Side-chain replacements in a minibinder against a bacterial STAS domain-containing protein

The target was a bacterial STAS domain-containing protein: MGIQEIKGEDYSIQYDAESVTVTFQGELSLSGPAEYAPIAELLDEVANGEPPTITLNLKQLEFVNSSGISMLSKFVISVRKKKTIQLLVLGSNDIPWQQKSLRNLEKLLPTLKLELG

The starting binder was a 69-residue minibinder: SALIRAMVQQMRALYNDIRAWAYSGEESRQNSIDVLKFLKELVQAVPYNQKVRDLVKDIDDLIAELENQ

Here is the predicted structure of the unmutated complex.
């Protein structure tokens, strides 16, 4: 088991296969789908494994642009289509984009568990 | 531009999935409307272009259809 990392100037993404947790940190302001592709591919690979649970830890993701929200939405939809995965999303009440946007992700996947703290 | 087209294409794919669920009967009408409104907000954050306008119109038309059922 190992940890995979995608790192940019203002952000980092870590995947821990033992806990099946993808942790986002920093600010995601990439210009479009091509730039988000490595992150989307990591998320798709995790979902394709159909683990019983995936955790998205967004507690330190301080900003994400609309392209990033679109990528996350596509991931949530891919999880929904598998029908085998429990998605747990960890967020922060102190981060402005998360309150509305994470509630919207719940609407895309009714079984999504959202923990805001 | 090619960038805007890629952004809208990805959002169009989301729209297609949401529309399919709305017609399948396995998704509540109100949930479909709520998700479409969320998608509309994402699309409207993309800089103006004809494909943005077309997708917003398709979203609005579907919302109106669902509200009238």
């Amino acid at each position: 088991m190992g940890i995979q990392e995608i790192k940019g100037e203002d952000y980092s993404i870590q995947y821990d296969a033992e806990s099946v947790t993808v942790t986002f940190q920093g600010e995601l302001s990439l210009s479009g789908p091509a730039e988000y592709a490595p992150i989307a591919e990591l998320l798709d690979e995790v979902a394709n494994g159909e683990p019983p649970t995936i955790t998205l830890n967004l507690k330190q993701l301080e900003f994400v642009n609309s392209s990033g929200i679109s990528m996350l939405s596509k991931f949530v939809i891919s999880v929904r289509k598998k029908k085998t995965i429990q998605l747990l999303v960890l967020g922060s009440n102190d981060i402005p984009w998360q309150q509305k946007s994470l509630r919207n992700l719940e609407k895309l996947l009714p079984t999504l568990k959202l923990e805001l703290g | 531009s090619a960038l805007i087209r890629a952004m809208v294409q990805q959002m169009r794919a989301l729209y297609n999935d949401i529309r399919a669920w709305a017609y399948s009967g396995e998704e509540s009408r109100q949930n479909s409307i709520d998700v479409l409104k969320f998608l509309k907000e994402l699309v409207q954050a993309v800089p103006y272009n004809q494909k943005v306008r077309d997708l917003v119109k398709d979203i609005d038309d579907l919302i109106a259809e669902l509200e009238n059922q």

All structures and outcomes described here were computed, and none was measured in an experiment.

Think of the first round, D17E+E27R, as a large downgrade to predicted binding from the start. In the binder's first helix, Glu17 kept the aspartate's contact with target Ile77 and salt bridge to Lys81. In the binder's loop, Arg27 hydrogen-bonded to the backbone of target Lys107 and Leu108, but put a positive charge beside target Arg80, where Glu27 had formed a salt bridge. Repulsion was a plausible cause, though neither replacement was tested alone.

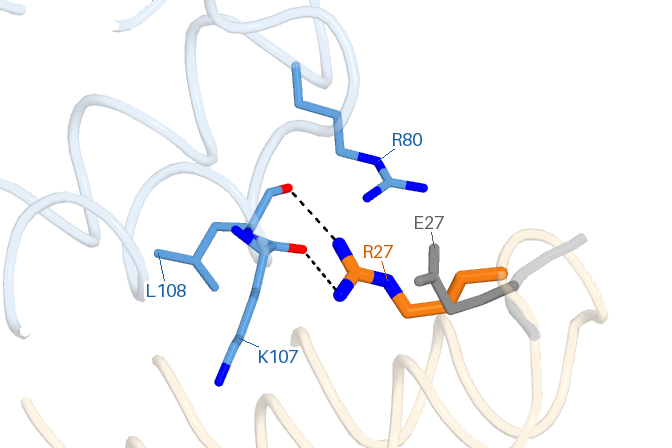
E27R is shown with the old side chain in gray, the new in orange, and target Arg80, Lys107 and Leu108 in blue. Dashes in these pictures mark polar contacts in a single prediction; the text counts only contacts that most of the models share.

It was L3K+L14A that was evaluated next, and the result was a far looser predicted binder than the running best, still the start. Both leucines lay in the first helix, Leu3 against target Ser31 and Leu14 against target Ser70, Ser73 and Lys74. The binder shifted position, with Lys3 finding no steady partner and Ala14 only grazing target Ser66 and Ser67.

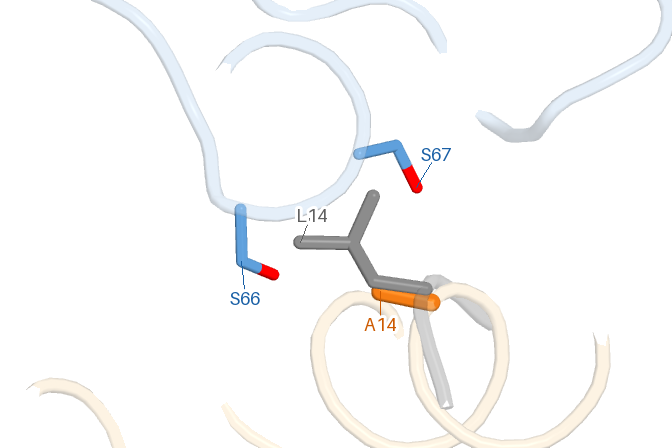
L14A is shown near target Ser66 and Ser67, with the old binder laid onto the new pose.

The E27T form of the binder was predicted to grip the target less tightly. Thr27 still reached target Arg80, but through a hydrogen bond instead of a salt bridge, suggesting that the negative charge had been useful.

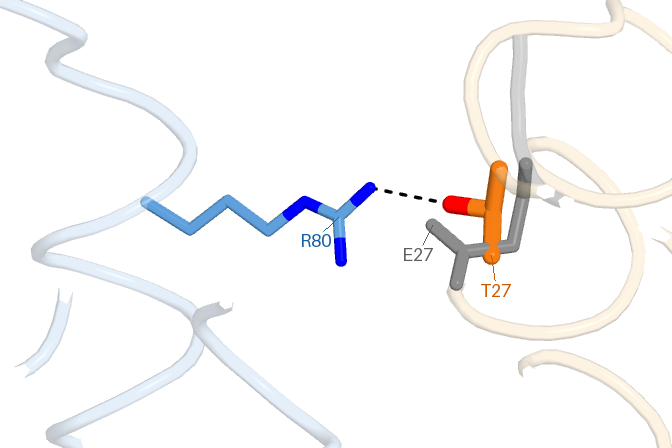
E27T is shown beside target Arg80.

In round four, M7I+M11R likely favored complex formation, by prediction, and became the running best. In the first helix, Met11 had rested on target Ser70, whereas Arg11 hydrogen-bonded to Ser66, Ser67 and Ser70 and lay against Ser66. Arginine's several donor groups suit such a cluster of serines. Binder Ile7, like the methionine before it, only brushed the target around Ser31, Pro33 and Ser67. This round could not separate the two effects.

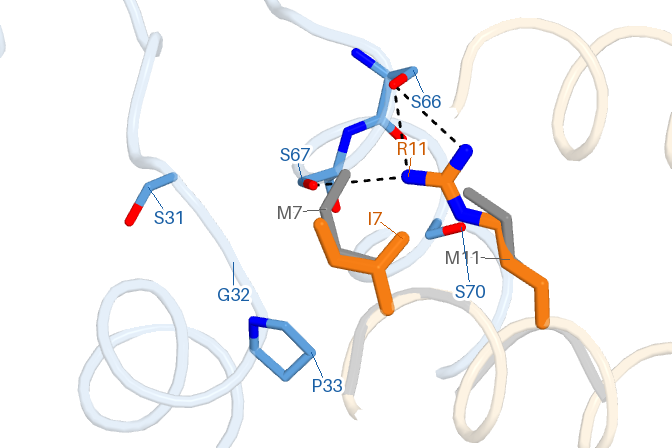
M7I+M11R is shown with target Ser31, Pro33, Ser66, Ser67 and Ser70.

Think of V35R+F38Y as a large downgrade to modelled binding. In the binder's second helix, Val35 had nestled against target Lys107 and Leu108, and Phe38 against target Ile69, Asn104 and Leu108. The variant could not be placed reliably, perhaps because a charge and a hydroxyl suited this largely nonpolar patch poorly.

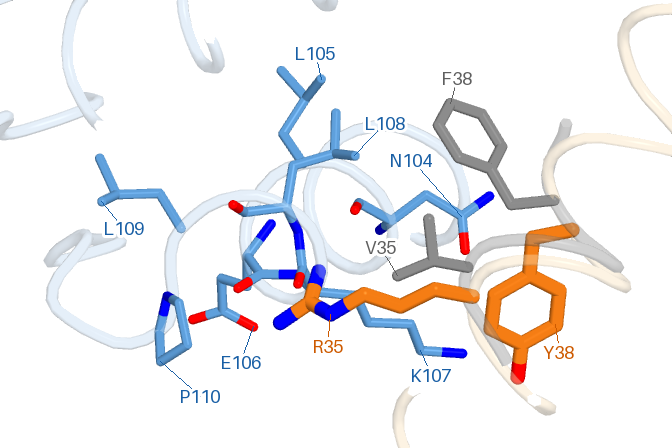
V35R+F38Y is laid onto the earlier pose, near target Asn104, Lys107 and Leu108.

With V35D+F38N under evaluation, the binder was predicted to be far looser than the running best, and its placement was uncertain. Binder Asp35 might in principle have paired with target Lys107, but both replacements removed hydrophobic surface from beside target Leu108. The two rounds together suggested that this pair of positions needed nonpolar packing.

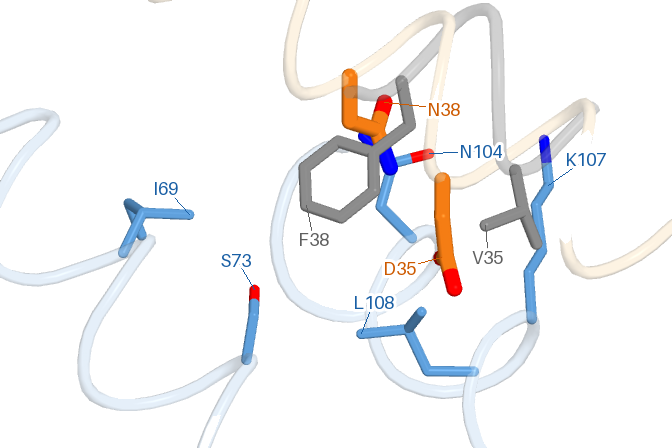
V35D+F38N is laid onto the earlier pose, near target Ile69, Asn104, Lys107 and Leu108.

The L14I+E41D form gripped the target far less tightly in the prediction, and sat differently. Binder residue 14 moved from target Ser70, Ser73 and Lys74 to Ser66 and Ser67, while residue 41, in the second helix, switched its salt bridge from target Lys100 to Lys107. Even conservative replacements alter branching and reach, and either could have mattered.

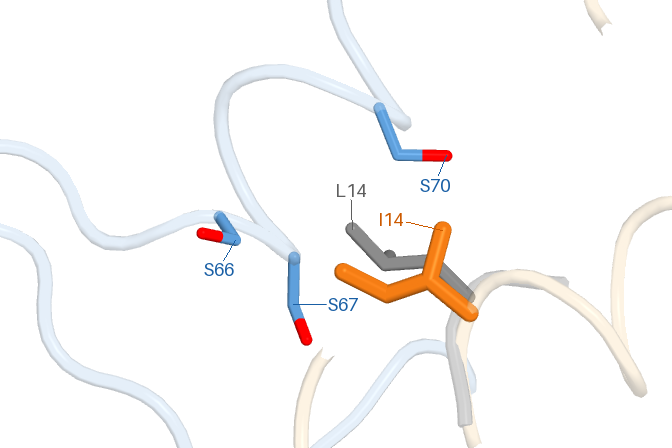
L14I is shown near target Ser66, Ser67 and Ser70, with the old binder laid onto the new pose.

L42I was predicted to strongly disfavor complex formation. Leu42, in the binder's second helix, had touched target Ser66 and Ile69, and Ile42 kept only Ile69. Since the two side chains are equal in size and similarly greasy, shape probably made the difference.

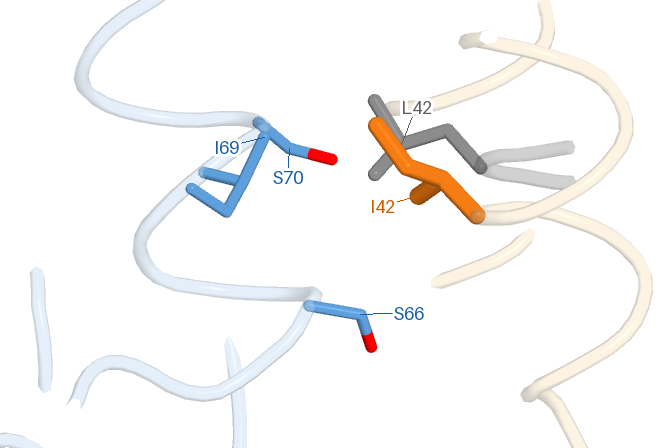
L42I is shown with target Ser66, Ile69 and Ser70.

Think of Q10V as a large downgrade to expected binding. Gln10, in the binder's first helix, had leaned on target Pro33, and valine left no dependable binding arrangement. Valine cannot hydrogen-bond through its side chain, and its branching suits helices poorly, but that lone contact did not explain so large a loss.

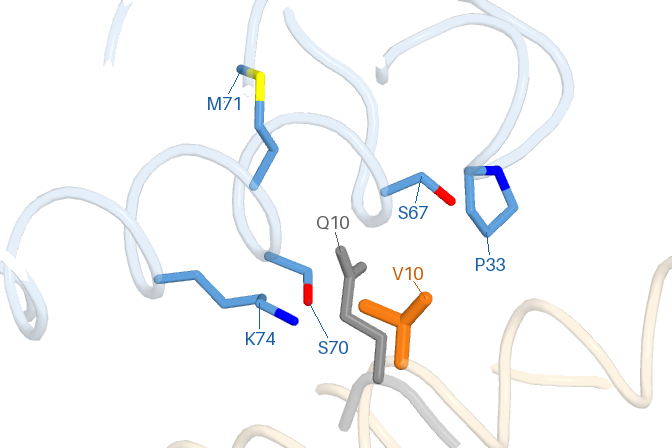
Q10V is shown with target Pro33, Ser70 and Lys74.

Round ten evaluated I7V+Q10S, giving a far looser computed binder than the running best. Both replacements shortened binder side chains near target Pro33, and no trustworthy pose emerged. Reduced coverage of that region was a possible cause, with the share of each replacement unresolved.

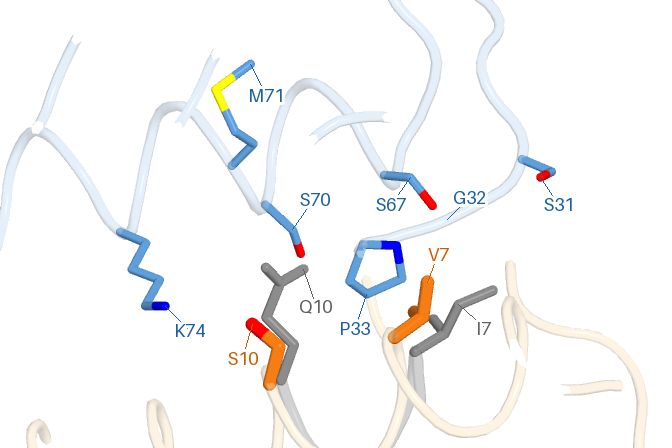
I7V+Q10S is laid onto the earlier pose, near target Ser31, Pro33, Ser67 and Ser70.

The W21D+L42W form was predicted to hold the target far less tightly, and could not be positioned with confidence. In the binder's first helix, Trp21 had spread its ring over target Ile77 and Arg80, which a small aspartate could hardly imitate. At binder position 42, tryptophan may have been too bulky for leucine's place beside target Ser66 and Ile69.

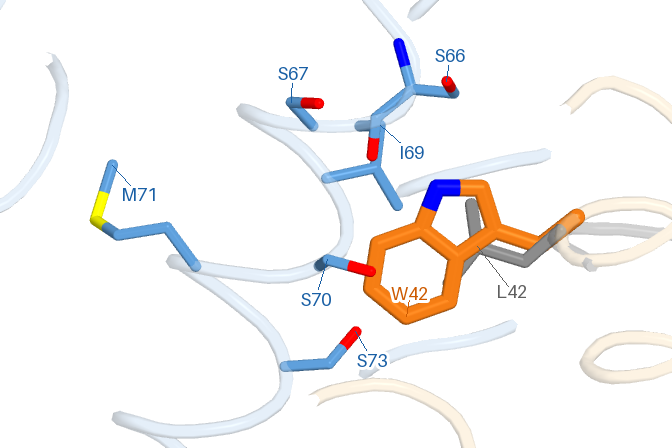
L42W is laid onto the earlier pose, near target Ser66, Ile69 and Ser70.

I7N+N31Y likely left complex formation about unaffected, as modelled, and was not carried forward. Binder Asn7 exchanged glancing contacts for hydrogen bonds to target Ser67 and the Ser31 backbone. In the second helix, Tyr31 kept the asparagine's bond to the target Lys107 backbone, added one to Arg80 and touched Pro110. Binder Arg11 also settled against target Ser70. The added contacts brought no evident gain, possibly because polar groups must give up water to make them.

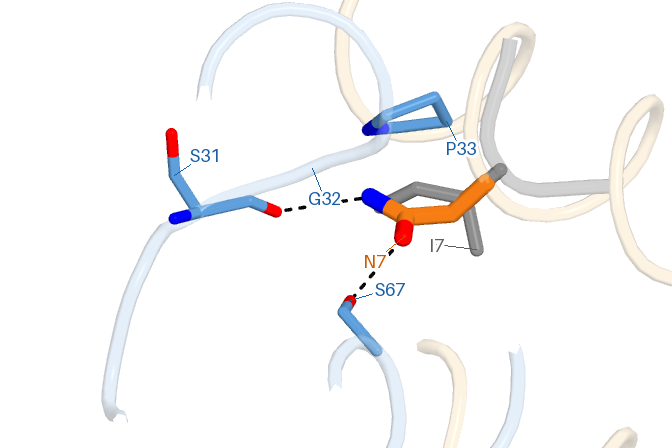
I7N is shown with target Ser31, Gly32, Pro33 and Ser67.

Think of R11F+D17S as a steep downgrade to predicted binding, with no reliable pose. Binder Phe11 could not supply arginine's hydrogen bonds to the target serines, and Ser17 lacked the charge that had paired Asp17 with target Lys81. Either loss might have been responsible.

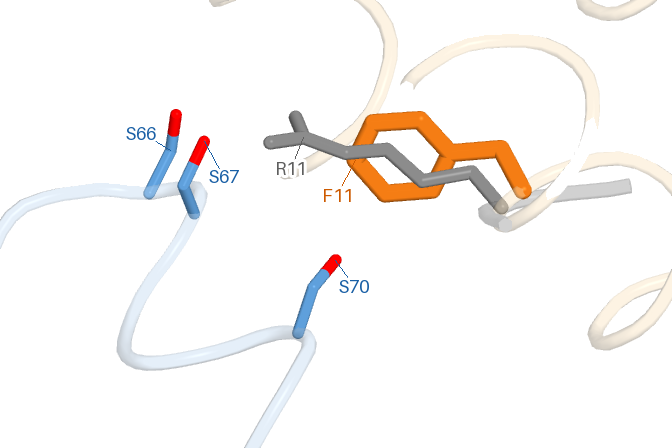
R11F is laid onto the earlier pose, near target Ser66, Ser67 and Ser70.

It was L14K+E41R that came next, and the modelled binder was far looser than the running best, with an unsettled placement. Binder Leu14 had lain against target Lys74, and binder Glu41 had paired with target Lys100. Each replacement would therefore have brought a positive charge toward a lysine, making repulsion a reasonable explanation.

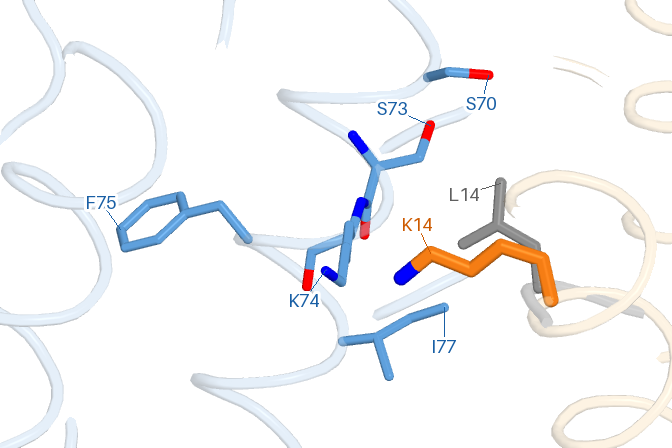
L14K is laid onto the earlier pose, near target Ser70, Ser73 and Lys74.

The D17T+D34H form had a far weaker predicted grip and no convincing fit. Binder Asp17 had bridged to target Lys81, while Asp34, in the second helix, had rested on target Lys107. Removing both acids presumably reduced attraction to this positively charged face.

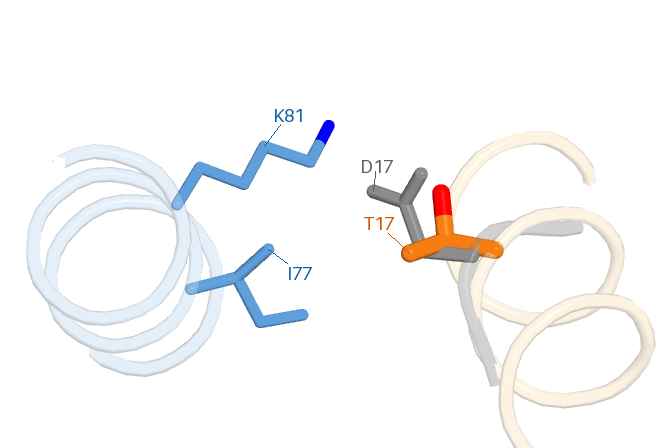
D17T is laid onto the earlier pose, near target Ile77 and Lys81.

A13E+E27S was predicted to favor complex formation, and joined M7I+M11R in the running best. In the first helix, Ala13 had lacked a steady partner, whereas Glu13 formed a salt bridge with target Lys74. Binder Ser27 traded the salt bridge to target Arg80 for a hydrogen bond. Elsewhere, binder Gln10 gained a hydrogen bond to target Ser70 as Arg11 lost its own, and binder Trp21 gained contact with target Lys81. Because the similar trade in E27T had hurt, Glu13 seemed the likelier source of the gain, though it was never isolated.

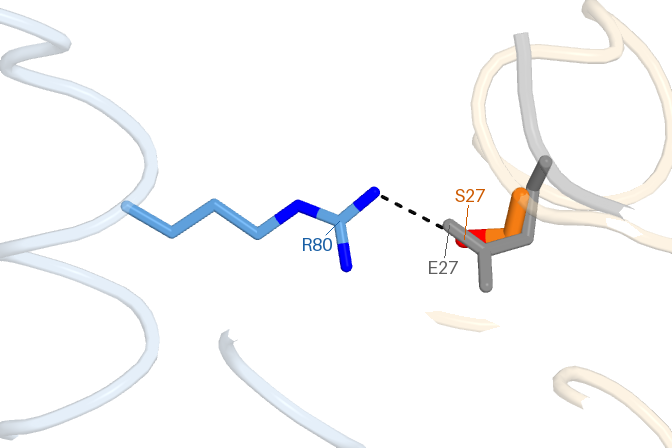
E27S is shown beside target Arg80.

Think of Q10S as roughly neutral for predicted binding, so the running best kept glutamine. Binder Gln10 had touched target Pro33 and Lys74 and bonded to Ser70, while Ser10 hydrogen-bonded to target Lys74 through both backbone and side chain, perhaps in compensation. The contrast with I7V+Q10S could have reflected either Val7 or the replacements adopted since.

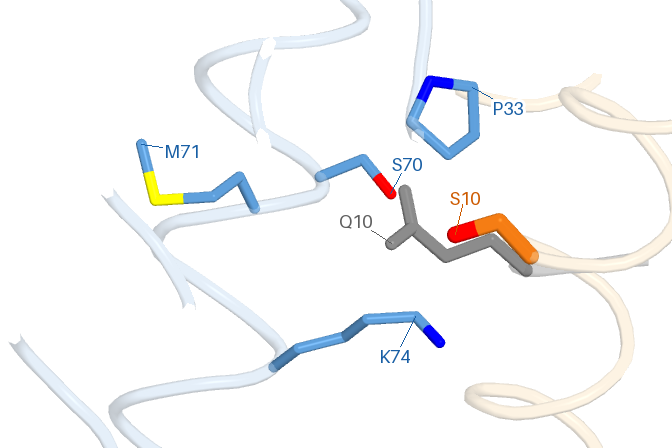
Q10S is shown with target Pro33, Ser70, Met71 and Lys74.

It was I7M that was evaluated in round eighteen, and the result, a tighter predicted binder than the running best, was kept. The restored Met7 skimmed target Ser31, Gly32, Pro33 and Ser67 just as isoleucine had, and binder Phe38 lost its contact with target Leu108, so the contacts did not explain the gain. The result did suggest that M11R had driven the improvement in round four.

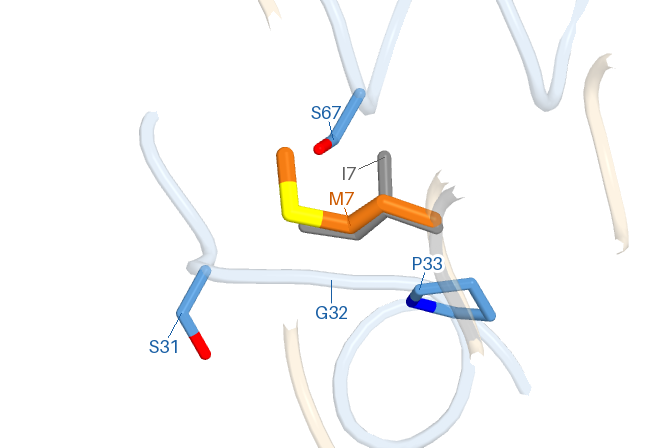
I7M is shown with target Ser31, Gly32, Pro33 and Ser67.

The best design overall carried M11R+A13E+E27S, had a confidently modelled interface and was predicted to bind far better than the start: SALIRAMVQQRRELYNDIRAWAYSGESSRQNSIDVLKFLKELVQAVPYNQKVRDLVKDIDDLIAELENQ

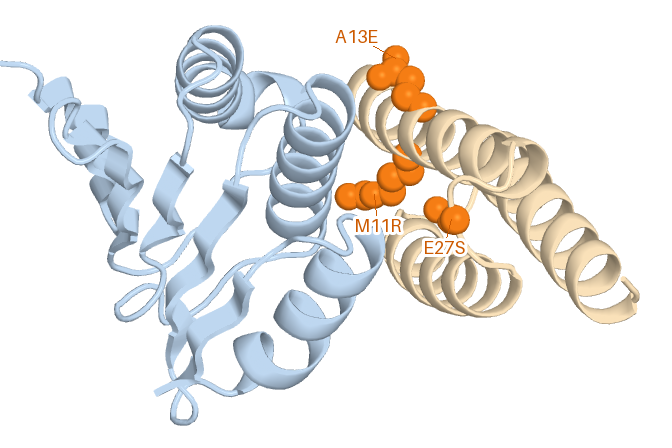
The whole final complex is shown with the target in pale blue, the binder in pale orange and the side chains of M11R+A13E+E27S as orange spheres.

The predictions favored a binder with well-fitted hydrophobic side chains on two helices: Leu14 against target Ser73 and Lys74, Trp21 across target Ile77, Arg80 and Lys81, Val35 against target Lys107 and Leu108, and Phe38 and Leu42 around target Ile69. Around these, they favored binder acids facing target lysines, with Glu13 at Lys74, Asp17 at Lys81, Glu26 at Lys83, Asp34 at Lys107 and Glu41 at Lys100. Many of these positions were changed only in pairs, and Glu26 not at all, so their individual weights remained uncertain.

The predictions also favored binder Arg11 at target Ser66 and Ser67, methionine over isoleucine at position 7, and a hydrogen-bonding glutamine or, in the later setting, serine at position 10. Facing target Arg80, binder position 27 did better with glutamate than threonine, while serine served alongside Glu13. They argued against placing positive charges beside the target's lysines and arginine, stripping acids from the contacting helices, and making the hydrophobic contacts polar, smaller or differently branched.